Engineer: The target is a Schlafen AlbA-2 domain-containing protein from Coriobacteriia, possibly just one domain of it: MEDEHTEHKRSTSELCEGMESVASTLNKPDHGTLYFGVRPSDGEVTGQDVSEKTLRDVSQAFTNRIEPRVYPTIDRLVTEDGKAFIRASFSGDERPYACDGRYRIRSADEDLPMSAAVLEQMPAFSKAR

The starting binder is this nanobody: QVQLVESGGGLVQAGGSLRLSCAASGRTLSGYIIGWFRQAPGKEREFVAAIFWSVRVKYYADSVKGRFTISRDNAKNTVYLQMNSLKPEDTAVYYCAAGPGPEVDPSRPEEYAYWGQGTQVTVSS

Where does it sit?

Analyst: Across several target strands and the adjoining loops. The binder's CDR1 meets target H5, T6, H31, T33 and R87. Its CDR2 covers a largely hydrophobic patch of target Y35, V38, V45, L77 and F85, and reaches the loops around G43 and E80. Numbering runs sequentially along each chain, with no antibody scheme. Every structure and binding effect here is computed, not measured.

Engineer: With that as the parent, what does R56P in CDR2 do?

Analyst: It is predicted to bind far worse. Binder R56 lies against target G43 and E44 and shares a backbone hydrogen bond with G43. The proline design cannot be placed reliably. Proline has no amide hydrogen and restricts the backbone, either of which could upset that pairing.

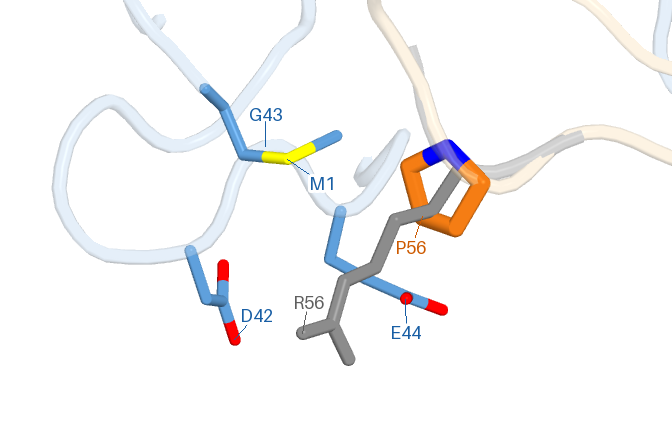
R56P beside target M1, D42, G43 and E44, with the old side chain gray, the new one orange and target residues blue. In every panel, a dashed line is a polar contact in that particular model; the text follows the consensus of the predictions, so the two can differ.

Engineer: What about T28R in CDR1, with S54R and R56L in CDR2?

Analyst: Computed binding goes down sharply. In the parent, T28 touches target H5 and H31, S54 meets Y35 and makes a backbone hydrogen bond to H8, and R56 follows the G43 loop. No dependable complex emerges after the swaps. Two long arginines may crowd the interface, but no single swap can be blamed.

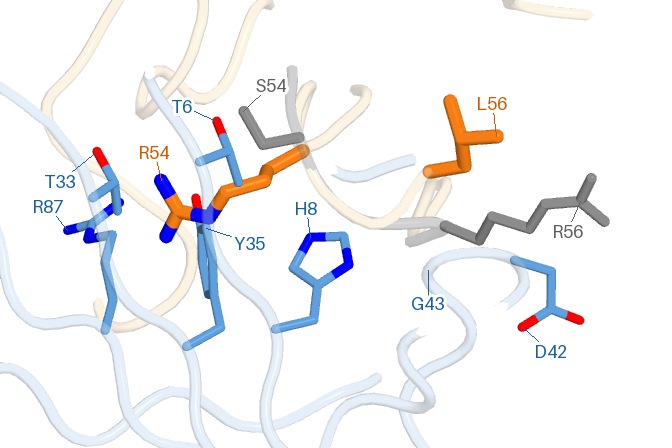
S54R and R56L laid onto the parent's pose, near target H8, Y35, D42 and G43.

Engineer: And G31P in CDR1?

Analyst: Predicted affinity is about the same. Proline keeps glycine's backbone hydrogen bond to target R87 and adds contact with T33, while binder S30 gains a backbone hydrogen bond to target Y35. The extra contacts bring no clear benefit, so glycine stays.

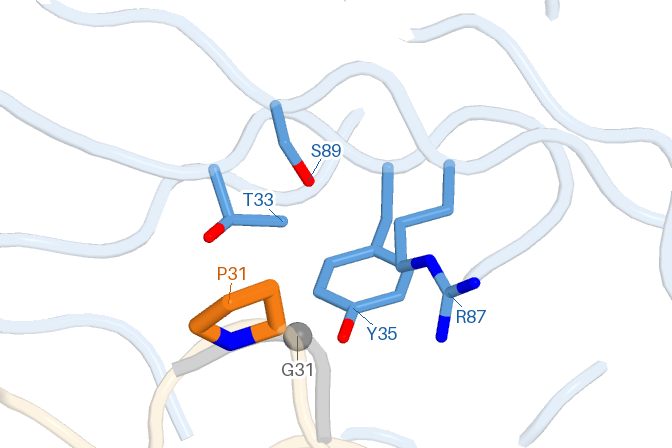
G31P with target T33, Y35, R87 and S89.

Engineer: Suppose T28S in CDR1 is combined with V104G and S107E in CDR3.

Analyst: That is a predicted gain, and this design becomes the parent. Serine 28 keeps threonine's contact with target H5 but gives up H31. Neither CDR3 position touches the target steadily before or after. The contacts don't explain the gain, and the three swaps carry forward as a group.

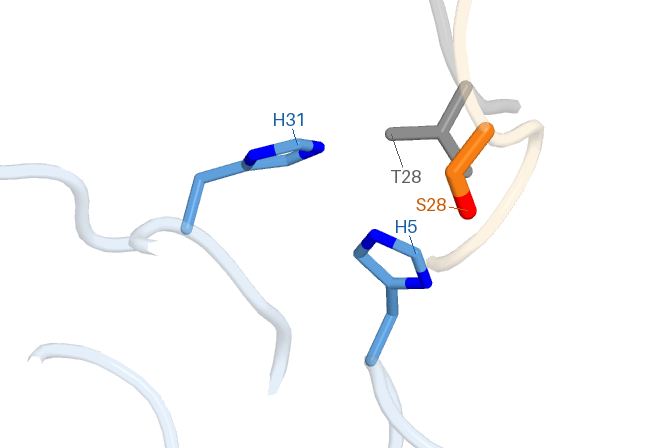
T28S next to target H5 and H31.

Engineer: How do W53Y, V55H and R56H fare together in CDR2?

Analyst: They are expected to reduce affinity greatly. Binder W53 only grazes target M1, but V55 nestles among Y35, V38, V45 and F85, and R56 now hydrogen-bonds to the backbones of both D42 and G43. The new design's position is uncertain. A larger, polar histidine plausibly suits valine's hydrophobic niche poorly, though the other swaps may contribute.

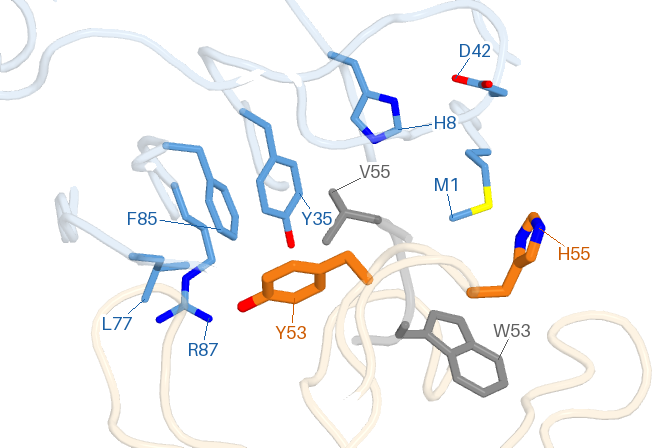
V55H and W53Y superimposed on the parent's pose, with target M1, Y35, L77 and F85.

Engineer: What happens with F52R alone, also in CDR2?

Analyst: Predicted affinity is much lower. The binder's phenylalanine rests on target L77 and F85, and with arginine there is no trustworthy arrangement to inspect. A long, charged side chain is probably a poor substitute for a ring on those nonpolar residues, especially with target R87 nearby.

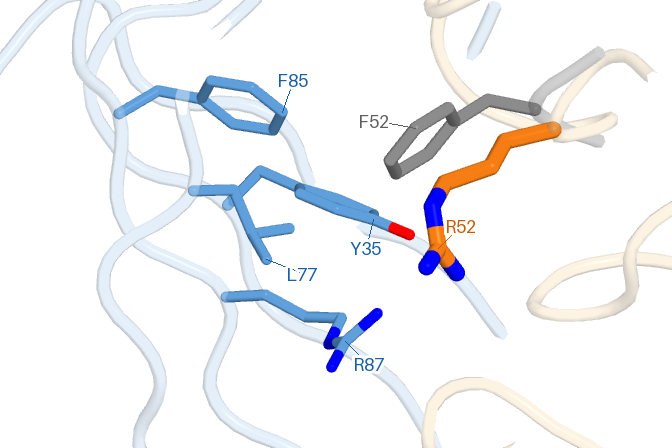
F52R among target Y35, L77, F85 and R87.

Engineer: And V57A, further along that loop?

Analyst: Computed binding goes up by a large margin, so A57 joins the parent. Valine contacts target V45, T79 and F85, whereas alanine just brushes T79. Binder R56 also stops resting against target D42. Lost contacts don't account for a gain by themselves. One possibility is that the branched valine is too bulky here and alanine lets the loop settle more comfortably.

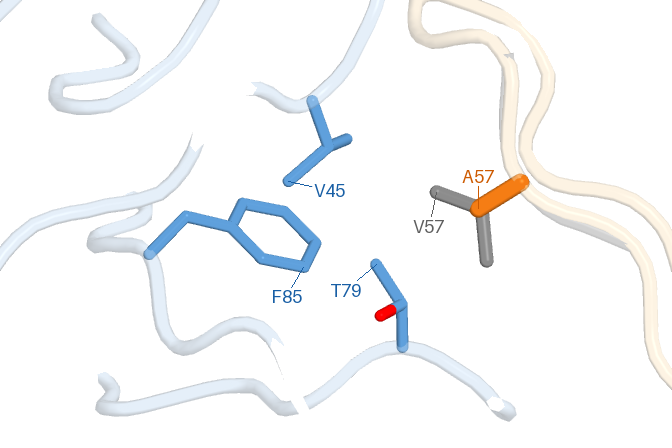
V57A with target V45, T79 and F85.

Engineer: What does G31P do in this parent?

Analyst: Computed binding is again essentially unchanged, and the swap is left out. As before, the backbone bond to target R87 survives, proline touches T33, and binder S30 adds a backbone bond to target Y35. The position seems to tolerate proline in both backgrounds.

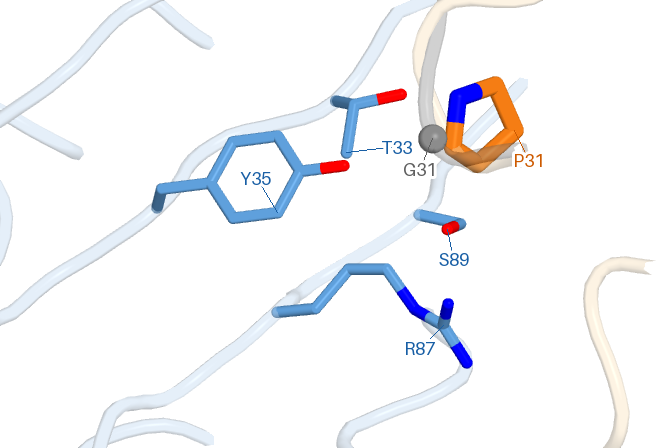
G31P near target T33, Y35, R87 and S89.

Engineer: Take S30G in CDR1, with S54A and V55Y in CDR2.

Analyst: A large predicted loss. Binder S30 lies against target H5 and hydrogen-bonds to its backbone, as well as to T6 and T33. S54 has a backbone bond to target H8, and V55 fills the hydrophobic niche. The altered binder finds no convincing placement. Glycine removes a well-connected hydroxyl and tyrosine may overfill the niche, but the effects cannot be separated.

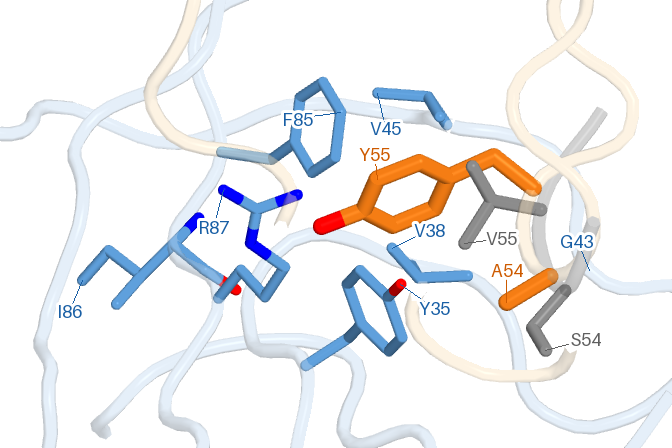
V55Y and S54A laid onto the parent's pose, among target Y35, V38, V45 and F85.

Engineer: What about S30H and S54T, along with K58Y in CDR2?

Analyst: This design is predicted to bind much worse. Histidine 30 touches target H5, H31 and G32 and still bonds to T33, but lacks serine's hydrogen bonds to H5 and T6. Threonine 54 keeps the backbone bond to target H8 and adds contact with T6. Position 58 skims target E80 either way, and binder Y59 loses contact with target T79. The missing hydrogen bonds are a plausible cause, though the swap at 30 isn't isolated.

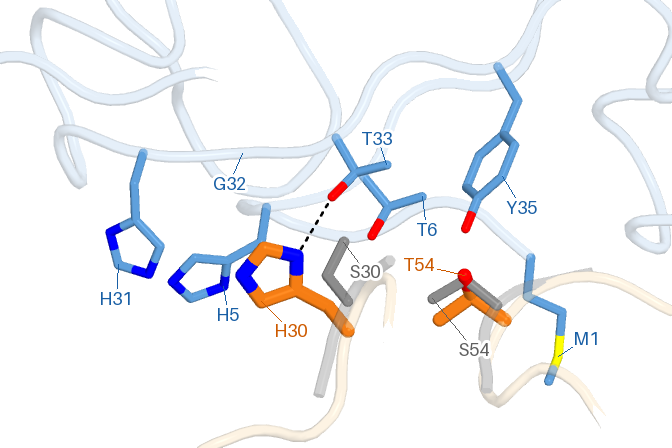
S30H and S54T with target H5, T6, H31, G32 and T33.

Engineer: How does F52G turn out?

Analyst: Computed binding falls steeply. Glycine removes the ring that covers target L77 and F85, and no reliable binding mode remains. It may leave a gap over that patch, make CDR2 too flexible, or both.

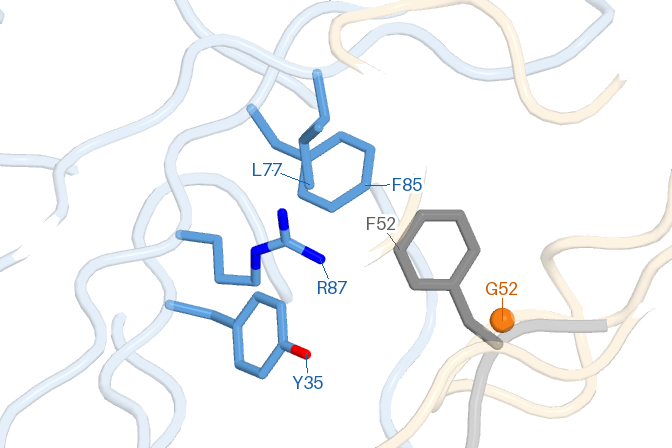
F52G overlaid on the parent's pose, beside target Y35, L77, F85 and R87.

Engineer: And G101Y in CDR3?

Analyst: It is expected to reduce affinity substantially. The binder's glycine makes a backbone hydrogen bond to target R87, while tyrosine holds no steady contact with the target. Glycine's small size or backbone freedom may be what lets this stretch approach R87.

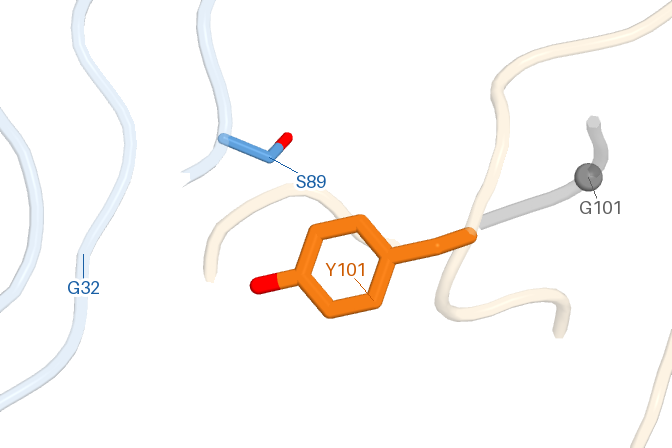
G101Y with the old binder laid onto the new pose, near target G32 and S89.

Engineer: What about one swap in each CDR: S30V, Y59H and G104V?

Analyst: Predicted affinity is far lower. In the parent, S30 bonds to target H5, T6 and T33, Y59 bonds to the backbone of V78 while lying along T79 and E80, and G104 lightly touches L77. The new complex is too uncertain to read. Valine lacks serine's hydroxyl and histidine lacks tyrosine's reach, so both ends of the interface may suffer, and a contribution from 104 is also possible.

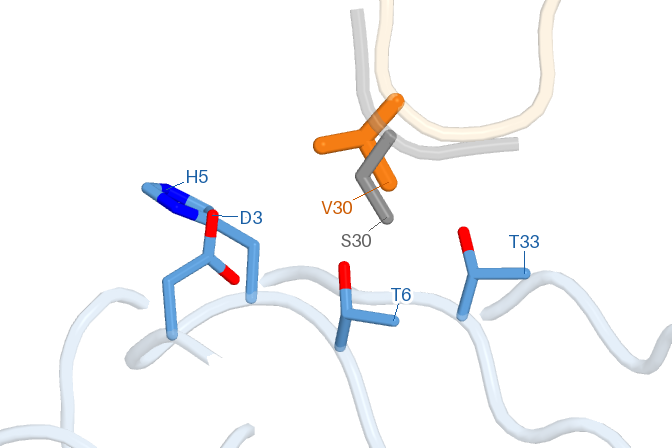
S30V beside target D3, H5, T6 and T33.

Engineer: Back in CDR2, what does A57Q do?

Analyst: It gives a large predicted loss. Glutamine makes fuller contact with target T79 than alanine does, and binder G31 and S54 gain hydrogen bonds to target T33 and T6, respectively. However, binder Y59 loses contact with T79, and framework Y60 loses its backbone bond to target E80. Together with the valine result, this suggests that bulk at 57 hinders the fit of its neighbours.

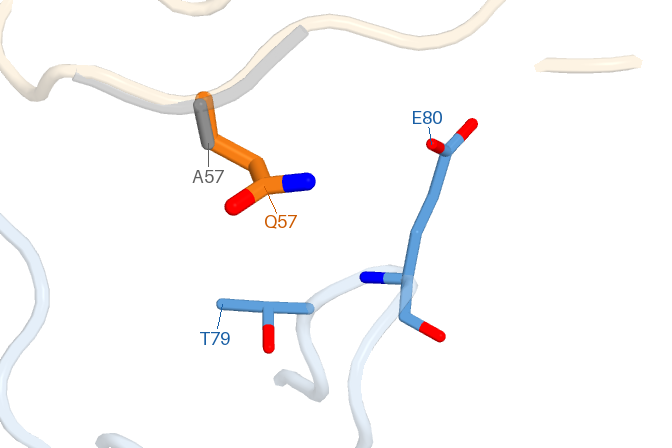
A57Q next to target T79 and E80.

Engineer: And F52H?

Analyst: It is predicted to bind better, and becomes the parent. Histidine touches target L77 and F85 more lightly than phenylalanine does, while binder R56 regains its contact with target D42. The contacts don't settle why this helps. Given the losses with arginine and glycine, a compact ring may suit the space best.

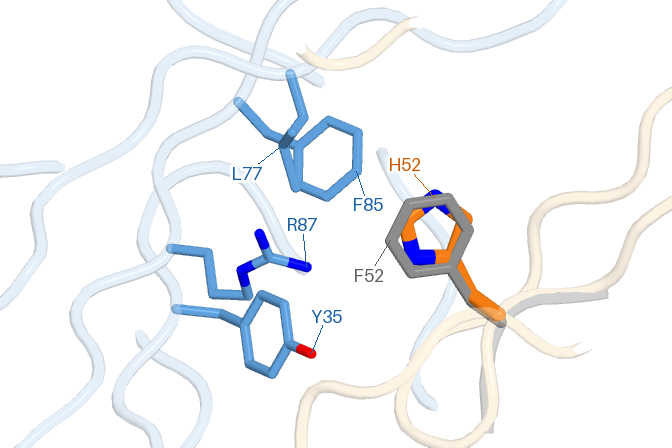
F52H with target Y35, L77, F85 and R87.

Engineer: What comes of G31I in CDR1?

Analyst: Computed binding goes down a long way. Isoleucine touches target T33, but glycine's backbone bond to R87 disappears. Binder S30 also loses its hold on target H5 and its hydrogen bond to T6. Since proline is tolerated, the likely trouble is isoleucine's branched bulk displacing the loop.

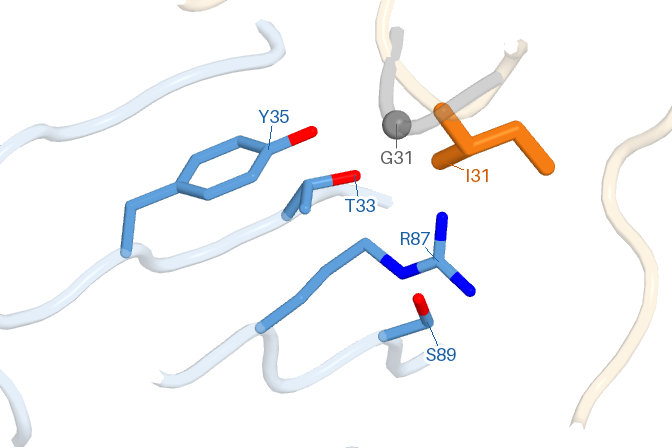
G31I among target T33, Y35, R87 and S89.

Engineer: How about K58T in CDR2?

Analyst: Predicted affinity hardly moves, so lysine stays. Either side chain makes only glancing contact with target E80. Elsewhere, binder R72 picks up contact with target M1, and R56 no longer rests against target D42. The side chain at 58 appears to contribute little.

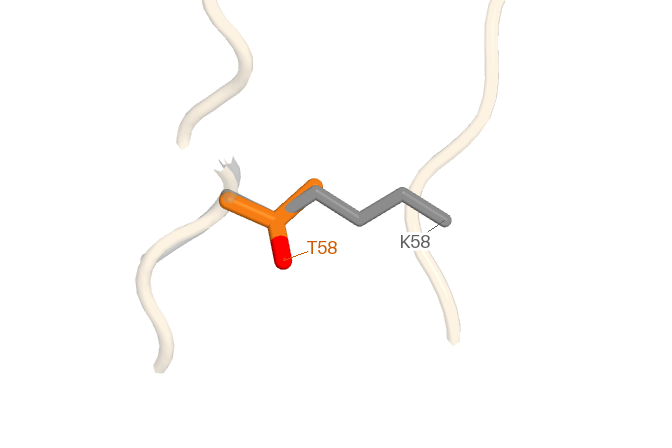
K58T, with no target residue close enough to be drawn.

Engineer: Which design is best overall?

Analyst: The one carrying T28S, F52H, V57A, V104G and S107E. It is predicted to bind far better than the start, and its interface is modelled with confidence. Its sequence is: QVQLVESGGGLVQAGGSLRLSCAASGRSLSGYIIGWFRQAPGKEREFVAAIHWSVRAKYYADSVKGRFTISRDNAKNTVYLQMNSLKPEDTAVYYCAAGPGPEGDPERPEEYAYWGQGTQVTVSS

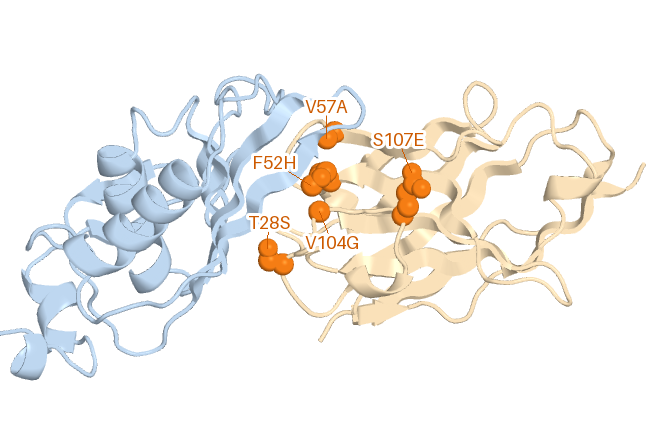
The whole final complex, with the target pale blue, the binder pale orange and the side chains that differ from the start as orange spheres.

Engineer: So what does this target want from a binder?

Analyst: The predictions favor a modest hydrophobic centre flanked by hydrogen bonds. Binder V55 sits among target Y35, V38, V45 and F85. On one side, the small hydroxyl-bearing S30 links to target H5, T6 and T33. On the other, the longer aromatic Y59 reaches target V78, while framework Y60 bonds to E80 and K65 forms a salt bridge with it. Backbone bonds tie binder S54 to target M1 and H8, R56 to G43, and G31 and P100 to R87. The case for keeping S30, S54, V55 and Y59 rests on contacts and combined swaps, so it is less direct.

Single swaps favor a small alanine at 57, a compact ring such as histidine at 52, glycine or proline at 31, and glycine over tyrosine at 101. They argue against proline at 56, arginine or glycine at 52, isoleucine at 31 and bulk at 57. Avoid adding contact for its own sake: at 52 and 57, predicted affinity is highest with side chains that touch this target only lightly.